Designing a nanobody against a Sen15 domain

How does a binder grip a surface where oily and polar groups sit side by side? That is the problem posed by this site on a tRNA-splicing endonuclease subunit Sen15 domain-containing protein from Cantharellales. Its helices and loops mix aromatic rings, which favor burial, with glutamine and asparagine amides, which need hydrogen-bond partners once water is pushed away.

Target sequence: MEGHPCVRDPLLELCIAHHVSYKYNDLQTVCARYPKHAQSLFQTYNDMIYVQQWVDVNVVEIAELSRAIVTGRKAADEPMRIVVPCSLSENLSIKWLNDVFQNCSPIPNEIWIGIVGDDSSMVYYKLSKGIVKPPM

Starting nanobody: QVQLQESGGGLVQSGGSLRLSCAASRNLYLFPLMGWYRQAPGNQRELVASIDFFGKTEYVDSVKGRFTISRDIAENTVYLQMNSLNPEDTAVYYCKGTRYKGEGTVDYWGKGTQVTVSS

In silico complex, binder last:
């Protein structure tokens, strides 16, 4: 019989504890500050945690865009991803997408768009930097 | 469509206990706020207890220490444990769920469950 110390990773347990304790106040405060995006932000955040089971999920305000994004990892050993919550009713343009990239610091190589429908459906799209050429 | 259904009301003697349940037709992670309200005849509907998605609770002063709001996300159900009941707690109890919509919020109400506390 294999020896167990089935020792739980102390860093993972600390990360999970910090993950839970940090999300509470940031999400509610940000939703109140950006009411136009509150539904998409709230649903995307919770979908990432409860459906997709991502870890290290955080809300980050981007004042220049008057909205927030959500960051997280699919697993502890995976790279951090940036997810932009959007409602299906928003008019997304190539210029708007480029502005999202330019206002993330550091500028990411890729982002994900989480689109929330009125029926609470969620769809995620991956977008890479350079998808839109700057106007000359 | 969001539907909320209360259960667990009834007749109880003073000093007794009841547990109300509110079953939601949609996953609880869609609701930033859930709560219990009550309305006695001739009165306005008043907040009894609320719980936000992250577990922060609030209570009206008259029920603090006697009532406990809780939830089970897996069962899509919000509970109100009512202890040390007195006749002044007699009312129809309503479940409310709040969702974000547009630039504001929308509230969903259950149909209510009667709680009657006899002396």
């Amino acid at each position: 019989m294999e020896g167990h110390p089935c020792v739980r990773d102390p860093l993972l347990e600390l990360c999970i504890a910090h993950h839970v304790s940090y999300k509470y106040n940031d999400l509610q405060t940000v939703c109140a500050r950006y009411p136009k995006h509150a539904q998409s932000l709230f649903q995307t955040y919770n979908d990432m945690i409860y459906v997709q089971q991502w870890v290290d999920v955080n809300v980050v305000e981007i004042a220049e865009l008057s909205r927030a994004i959500v960051t997280g990892r699919k697993a502890a050993d995976e790279p951090m991803r940036i997810v932009v919550p959007c409602s299906l009713s928003e008019n997304l343009s190539i210029k708007w997408l480029n502005d999202v990239f330019q206002n993330c610091s550091p500028i990411p190589n890729e982002i994900w768009i989480g689109i929330v429908g009125d029926d609470s459906s969620m769809v995620y799209y991956k977008l890479s930097k350079g998808i839109v050429k700057p106007p000359m | 469509q969001v539907q909320l259904q209360e259960s667990g009301g009834g007749l109880v003697q003073s000093g007794g206990s009841l547990r109300l349940s509110c079953a939601a037709s949609r996953n609880l992670y869609l609701f930033p706020l859930m709560g219990w309200y009550r309305q006695a005849p001739g009165n306005q509907r008043e907040l009894v207890a609320s719980i936000d998605f992250f577990g922060k609770t609030e209570y009206v002063d008259s029920v603090k220490g006697r009532f406990t709001i809780s939830r089970d996300i897996a069962e899509n159900t919000v509970y109100l444990q009512m202890n040390s009941l007195n006749p002044e707690d007699t009312a129809v109890y309503y479940c409310k769920g709040t969702r974000y919509k547009g630039e504001g919020t929308v509230d969903y109400w259950g149909k209510g469950t009667q709680v009657t506390v006899s002396s």

All structures and binding effects here are inferred by computation, not observed in experiments. Residues are numbered sequentially along each chain, without an antibody numbering scheme. Each round applies changes to the template, the best design so far, and is compared with it. CDR1, CDR2 and CDR3 are the nanobody's binding loops.

1. What do F31Y in CDR1, F53M in CDR2 and R99Y in CDR3 do together? The variant underperforms in silico. In the template, F31 grazes target F42, F53 rests against target F42, N46 and Y50, and R99 hydrogen-bonds to target Q43 and S120. Losing that ring packing or those bonds could be responsible, but the variant cannot be placed reliably, and no single change can be blamed.

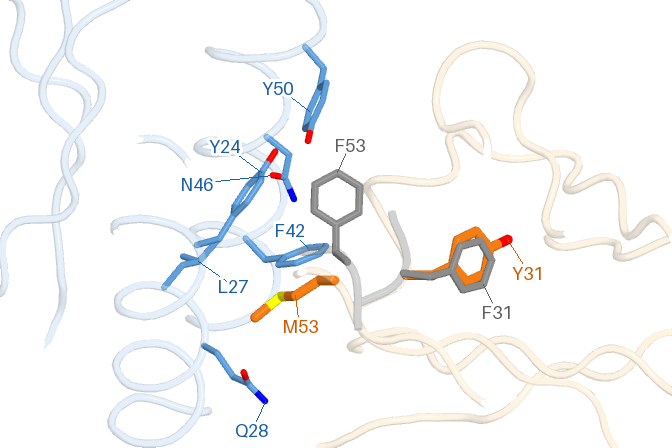
F53M and F31Y near target F42, N46 and Y50, with old side chains gray, new ones orange and target residues blue. Dashes in these pictures mark polar contacts in a single prediction; the text counts only contacts that most of the models share.

2. What happens with Y100G in CDR3? The predicted effect is strongly negative. The tyrosine lies against a helical patch formed by target C31, A38, Q39 and F42. The variant's contacts are uncertain, but glycine has no side chain to cover that patch and may also loosen the loop.

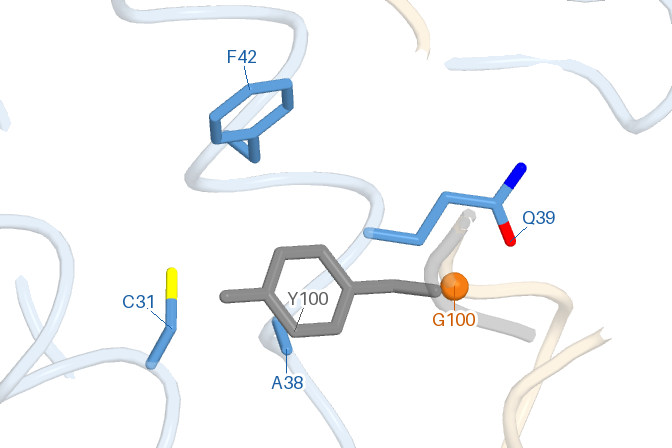
Y100G overlaid on the template's pose, with target C31, A38, Q39 and F42.

3. How does Y100R fare at the same position? It is far inferior by the score, and no dependable binding arrangement emerges. Arginine is large, but its flexible, charged side chain is probably a poor substitute for a ring beside the nonpolar target residues C31, A38 and F42.

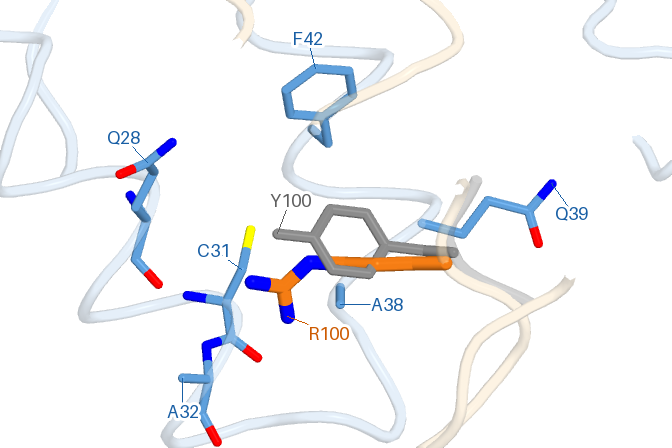
Y100R laid onto the template's pose, near target C31, A38, Q39 and F42.

4. Does removing a hydroxyl with Y29F in CDR1 matter? The change is predicted to be deleterious. Y29 sits against target N46, Y50 and V51, and its backbone hydrogen-bonds to that same asparagine. Phenylalanine could in principle do both, and the variant's placement is unresolved, so the contacts do not explain the result.

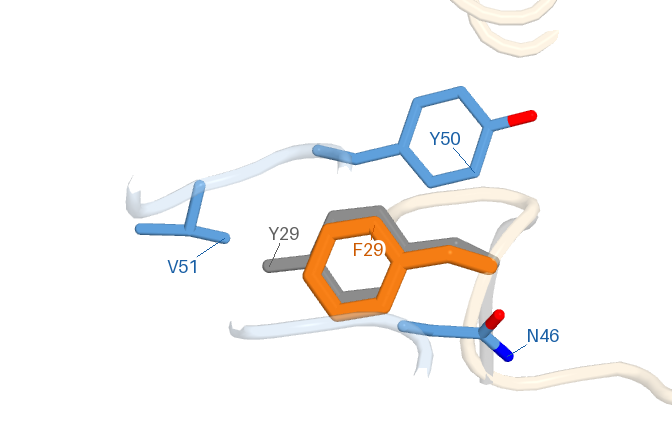
Y29F beside target N46, Y50 and V51.

5. What about the same swap in CDR3, Y100F? This variant underperforms in silico, though less severely than those with glycine or arginine. Its contacts cannot be assigned. The pattern suggests that a ring supplies part of what target C31, A38, Q39 and F42 favor, with the hydroxyl adding something more.

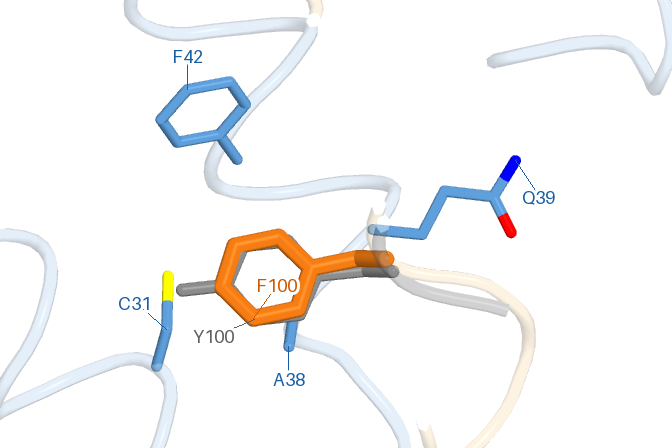
Y100F with target C31, A38, Q39 and F42.

6. What comes of combining L30I in CDR1 with Y100R and G102L in CDR3? The set is predicted to be strongly deleterious. In the template, L30 leans on target Q43 and S120, while G102 skims target P35 and Q39. The new geometry is unclear. Y100R was very costly alone and could account for the outcome, leaving the other changes unjudged.

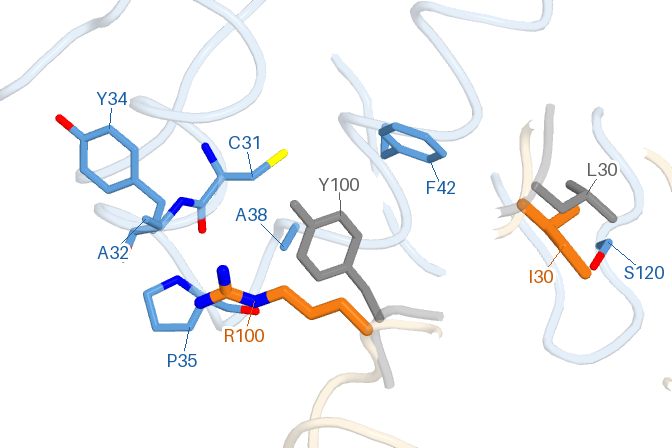
Y100R and L30I overlaid on the template's pose, near target C31, A38, F42 and S120.

7. How does G102R in CDR3 do on its own? Its predicted effect is negative, so the starting design remains the template. Glycine only brushes target P35 and Q39, and the model cannot position the arginine variant with confidence. The loop may need glycine's small size or backbone freedom here.

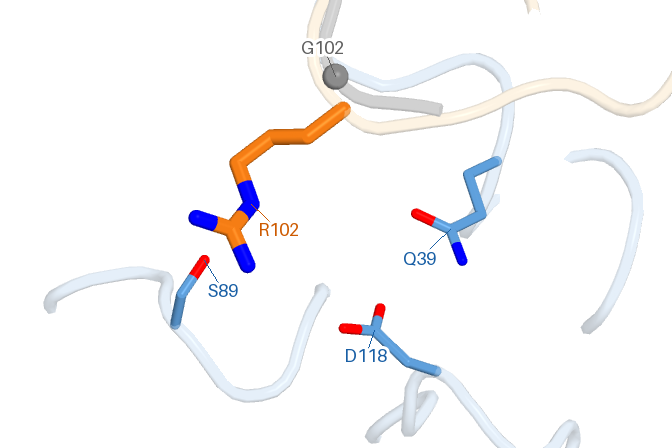
G102R with target Q39, S89 and D118.

8. What follows from P32V in CDR1 with F53Y and K56R in CDR2? The trio outperforms the template in silico and is carried forward. V32 keeps proline's contact with target F42 and adds Q28. Y53 also retains target F42 but trades N46 and Y50 for L27 and Q28, which the binder's F54 gives up. R56 lightly touches target D26 and Q28, where lysine had no steady partner. This repacking may underlie the gain, though no change is isolated.

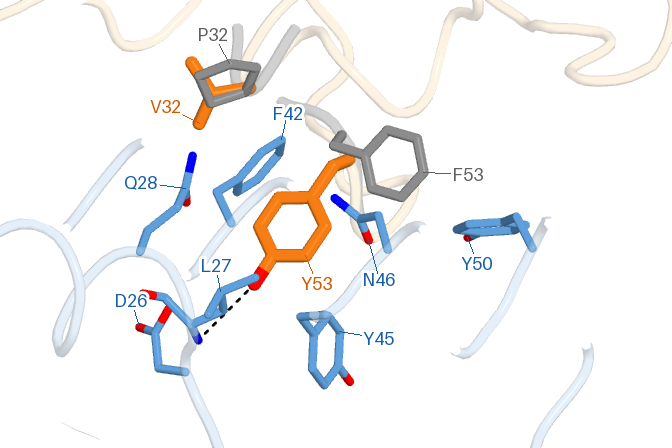
F53Y and P32V among target L27, Q28, F42, N46 and Y50.

9. What does R99S in CDR3 do to the new template? The result is inferior by the score. R99 hydrogen-bonds to target S120, and serine is probably too short to span that gap, although there is no trustworthy model of the new interface to confirm it.

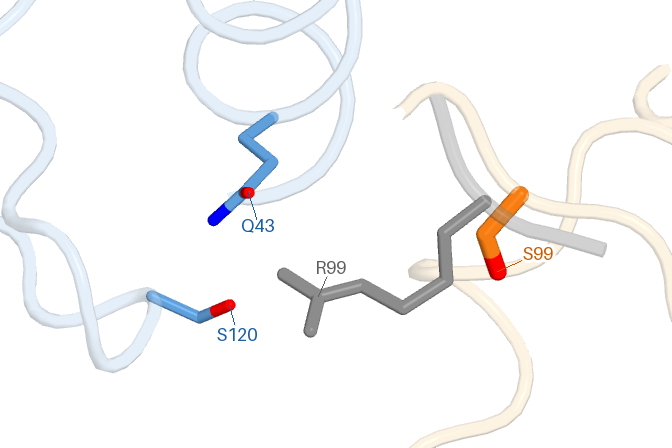
R99S near target Q43 and S120.

10. How do L30I and F31L in CDR1 work with Y100N in CDR3? They underperform by a wide margin in silico. The changes affect L30's packing on target Q43 and S120, F31's glancing contact with target F42, and the patch under Y100. The new contacts are unknown, but earlier rounds make the lost Y100 ring the leading suspect.

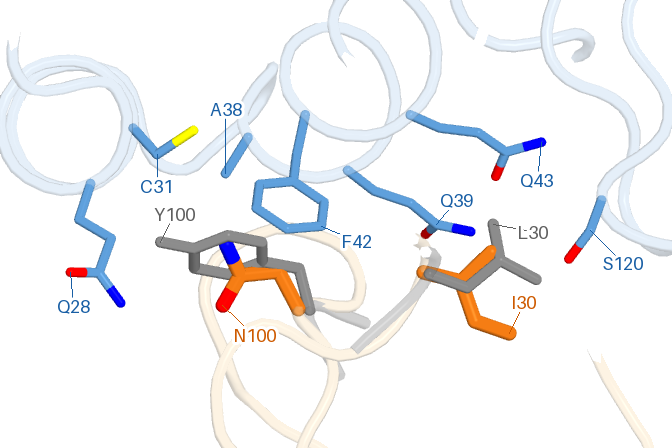
Y100N and L30I laid onto the template's pose, with target C31, F42, Q43 and S120.

11. What if L30N, Y53F and Y100F alter all three loops at once? The predicted effect is strongly negative, with no settled placement on the target. The set puts an amide where leucine met target Q43 and S120, and strips the hydroxyls from two tyrosines that touch target F42. Y100F was unfavorable alone, but each change's share here cannot be separated.

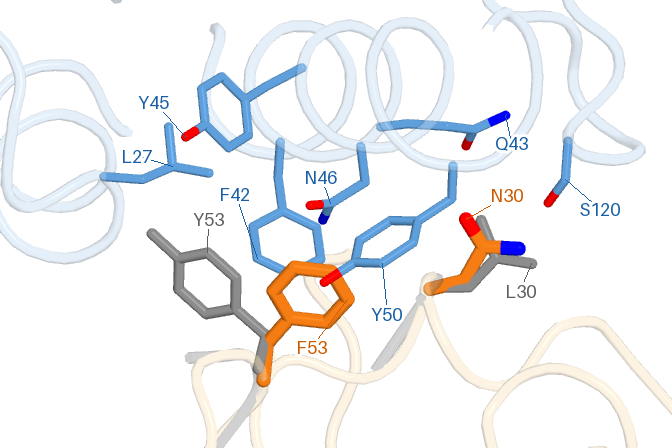
Y53F and L30N overlaid on the template's pose, near target L27, F42, Q43 and S120.

12. How does Y29E, an acidic side chain in CDR1, compare? It is far inferior by the score. The variant's contacts are undetermined, but glutamate replaces a broad ring with a charge that prefers water, a likely mismatch for the surface formed by target N46, Y50 and V51.

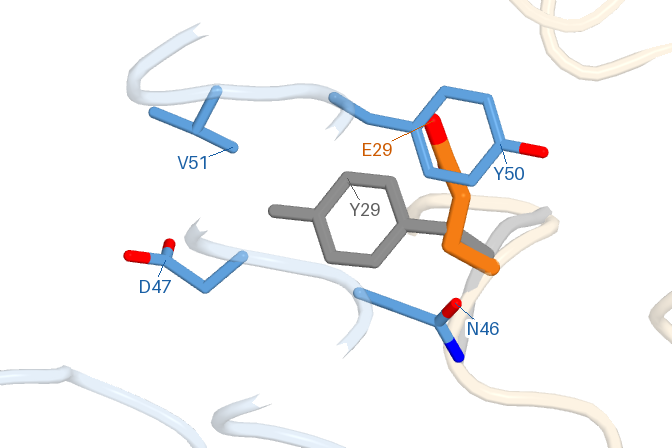
Y29E laid onto the template's pose, beside target N46, D47, Y50 and V51.

13. What does L30N in CDR1 do alone? It is predicted to be beneficial and joins the template. Leucine pressed against target Q43 and S120, whereas asparagine only grazes them, along with target F42 and N46. Elsewhere, Y53 gains target Y45, the G102 backbone hydrogen-bonds to target Q39, and Y29 loses target V51. An amide may suit these largely polar neighbors and let the loops resettle. Round 11 included this same change, showing how a combination can hide a useful one.

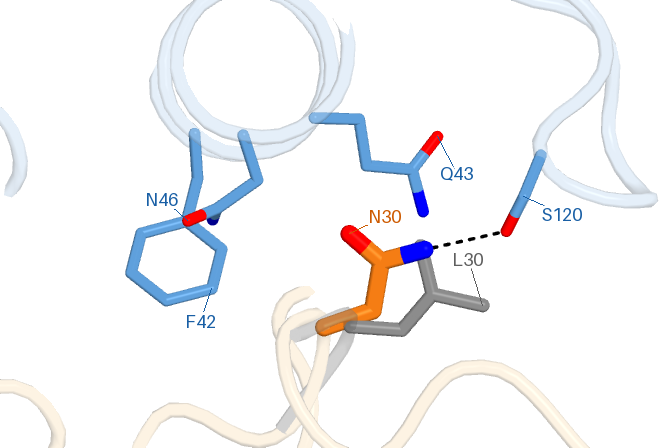
L30N with target F42, Q43, N46 and S120.

14. What happens when F54I puts a branched side chain in CDR2? The variant strongly outperforms the template in silico and replaces it. Phenylalanine met only target Y24, while isoleucine lies against both Y24 and N25. The binder's Y53 leaves target Y45, packs against target Y24 and hydrogen-bonds to the target's N25 backbone, while Y29 regains target V51. The smaller side chain plausibly lets CDR2 sit closer to this target loop.

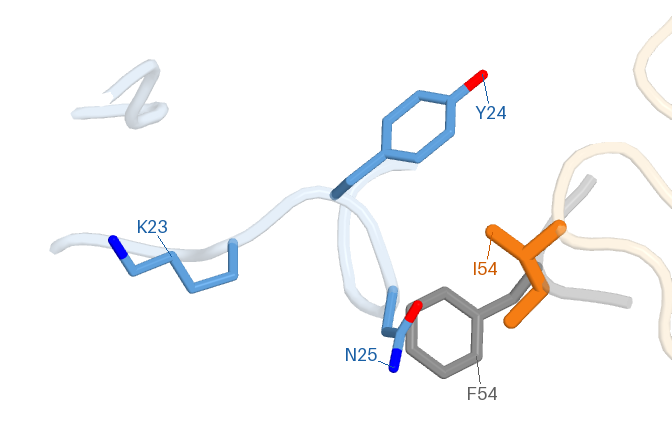
F54I beside target K23, Y24 and N25.

15. How does R26I in CDR1 turn out? It is predicted to be strongly deleterious. Arginine by now only skims target D119. Isoleucine settles against target S120, and N30 and R99 gain hydrogen bonds to target Q43. However, Y29 loses target V51, and Y53 loses both its packing on target Y24 and its bond to the N25 backbone. The binder seems to shift, giving up contacts that matter more than those it gains.

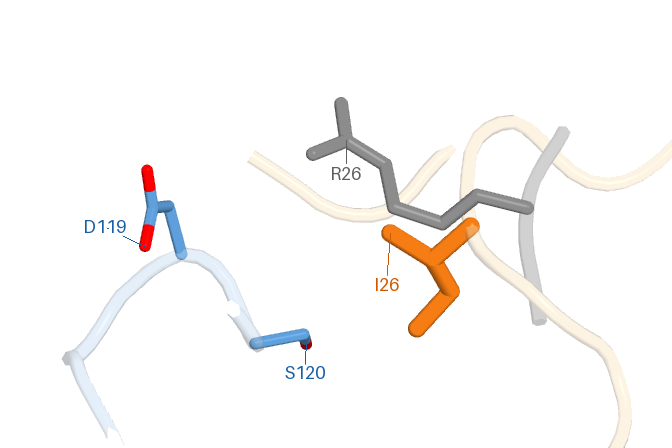
R26I near target D119 and S120.

16. What results from Y100H, K101Q and G102F, adjacent changes in CDR3? The predicted effect is strongly negative, and the template stands. Y100 covers its helical patch, K101 brushes target Q39, and the G102 backbone bonds to that glutamine. A smaller, more polar ring at 100 and added bulk at 102 could each disturb this, but the variant's structure is too uncertain to tell.

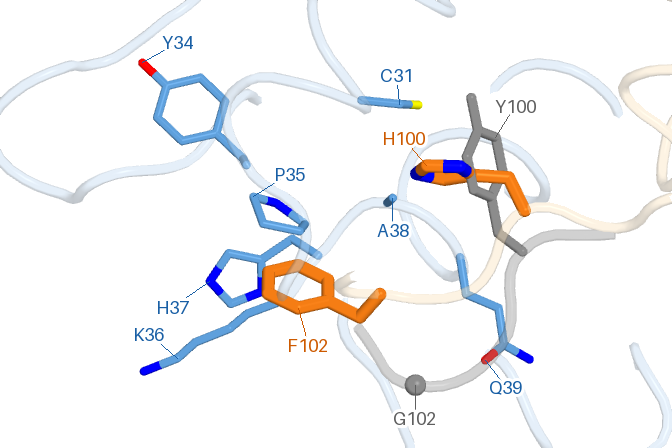
Y100H and G102F overlaid on the template's pose, with target C31, P35, A38 and Q39.

The best design comes from round 14 and carries L30N, P32V, F53Y, F54I and K56R. It far outperforms the starting nanobody in silico, and its interface is predicted with confidence.

Final sequence: QVQLQESGGGLVQSGGSLRLSCAASRNLYNFVLMGWYRQAPGNQRELVASIDYIGRTEYVDSVKGRFTISRDIAENTVYLQMNSLNPEDTAVYYCKGTRYKGEGTVDYWGKGTQVTVSS

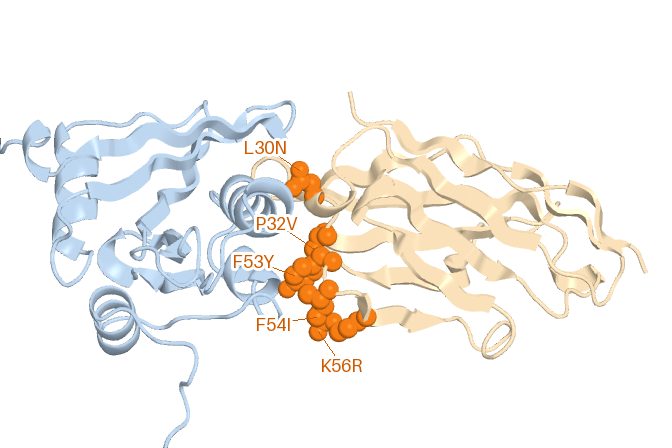
The final complex, with the target pale blue, the binder pale orange and side chains that differ from the start as orange spheres.

So what does this target want? The predictions favor tyrosines on its helices, where a ring with a polar tip suits the mixed surface. The binder's Y100 covers target C31, A38, Q39 and F42, while its Y29 covers target N46, Y50 and V51. A third tyrosine, Y53, packs against target Y24, L27, Q28 and F42 and hydrogen-bonds to the nearby target backbone. Compact, branched side chains accompany it, with I54 on target Y24 and N25, and V32 on target Q28 and F42, although Y53 and V32 were never tested singly.

Around these, the predictions favor a small amide at 30 beside target Q43, arginine at 99 reaching target S120, and glycine at 102 with its backbone bonded to target Q39. Framework residue I73 on target Y50 and CDR3's E103 on target K36 complete the modelled interface. The predictions argue against replacing Y29 or Y100, especially with nonaromatic residues, and against shortening R99, enlarging G102 or swapping R26 for isoleucine, however light that arginine's contact looks.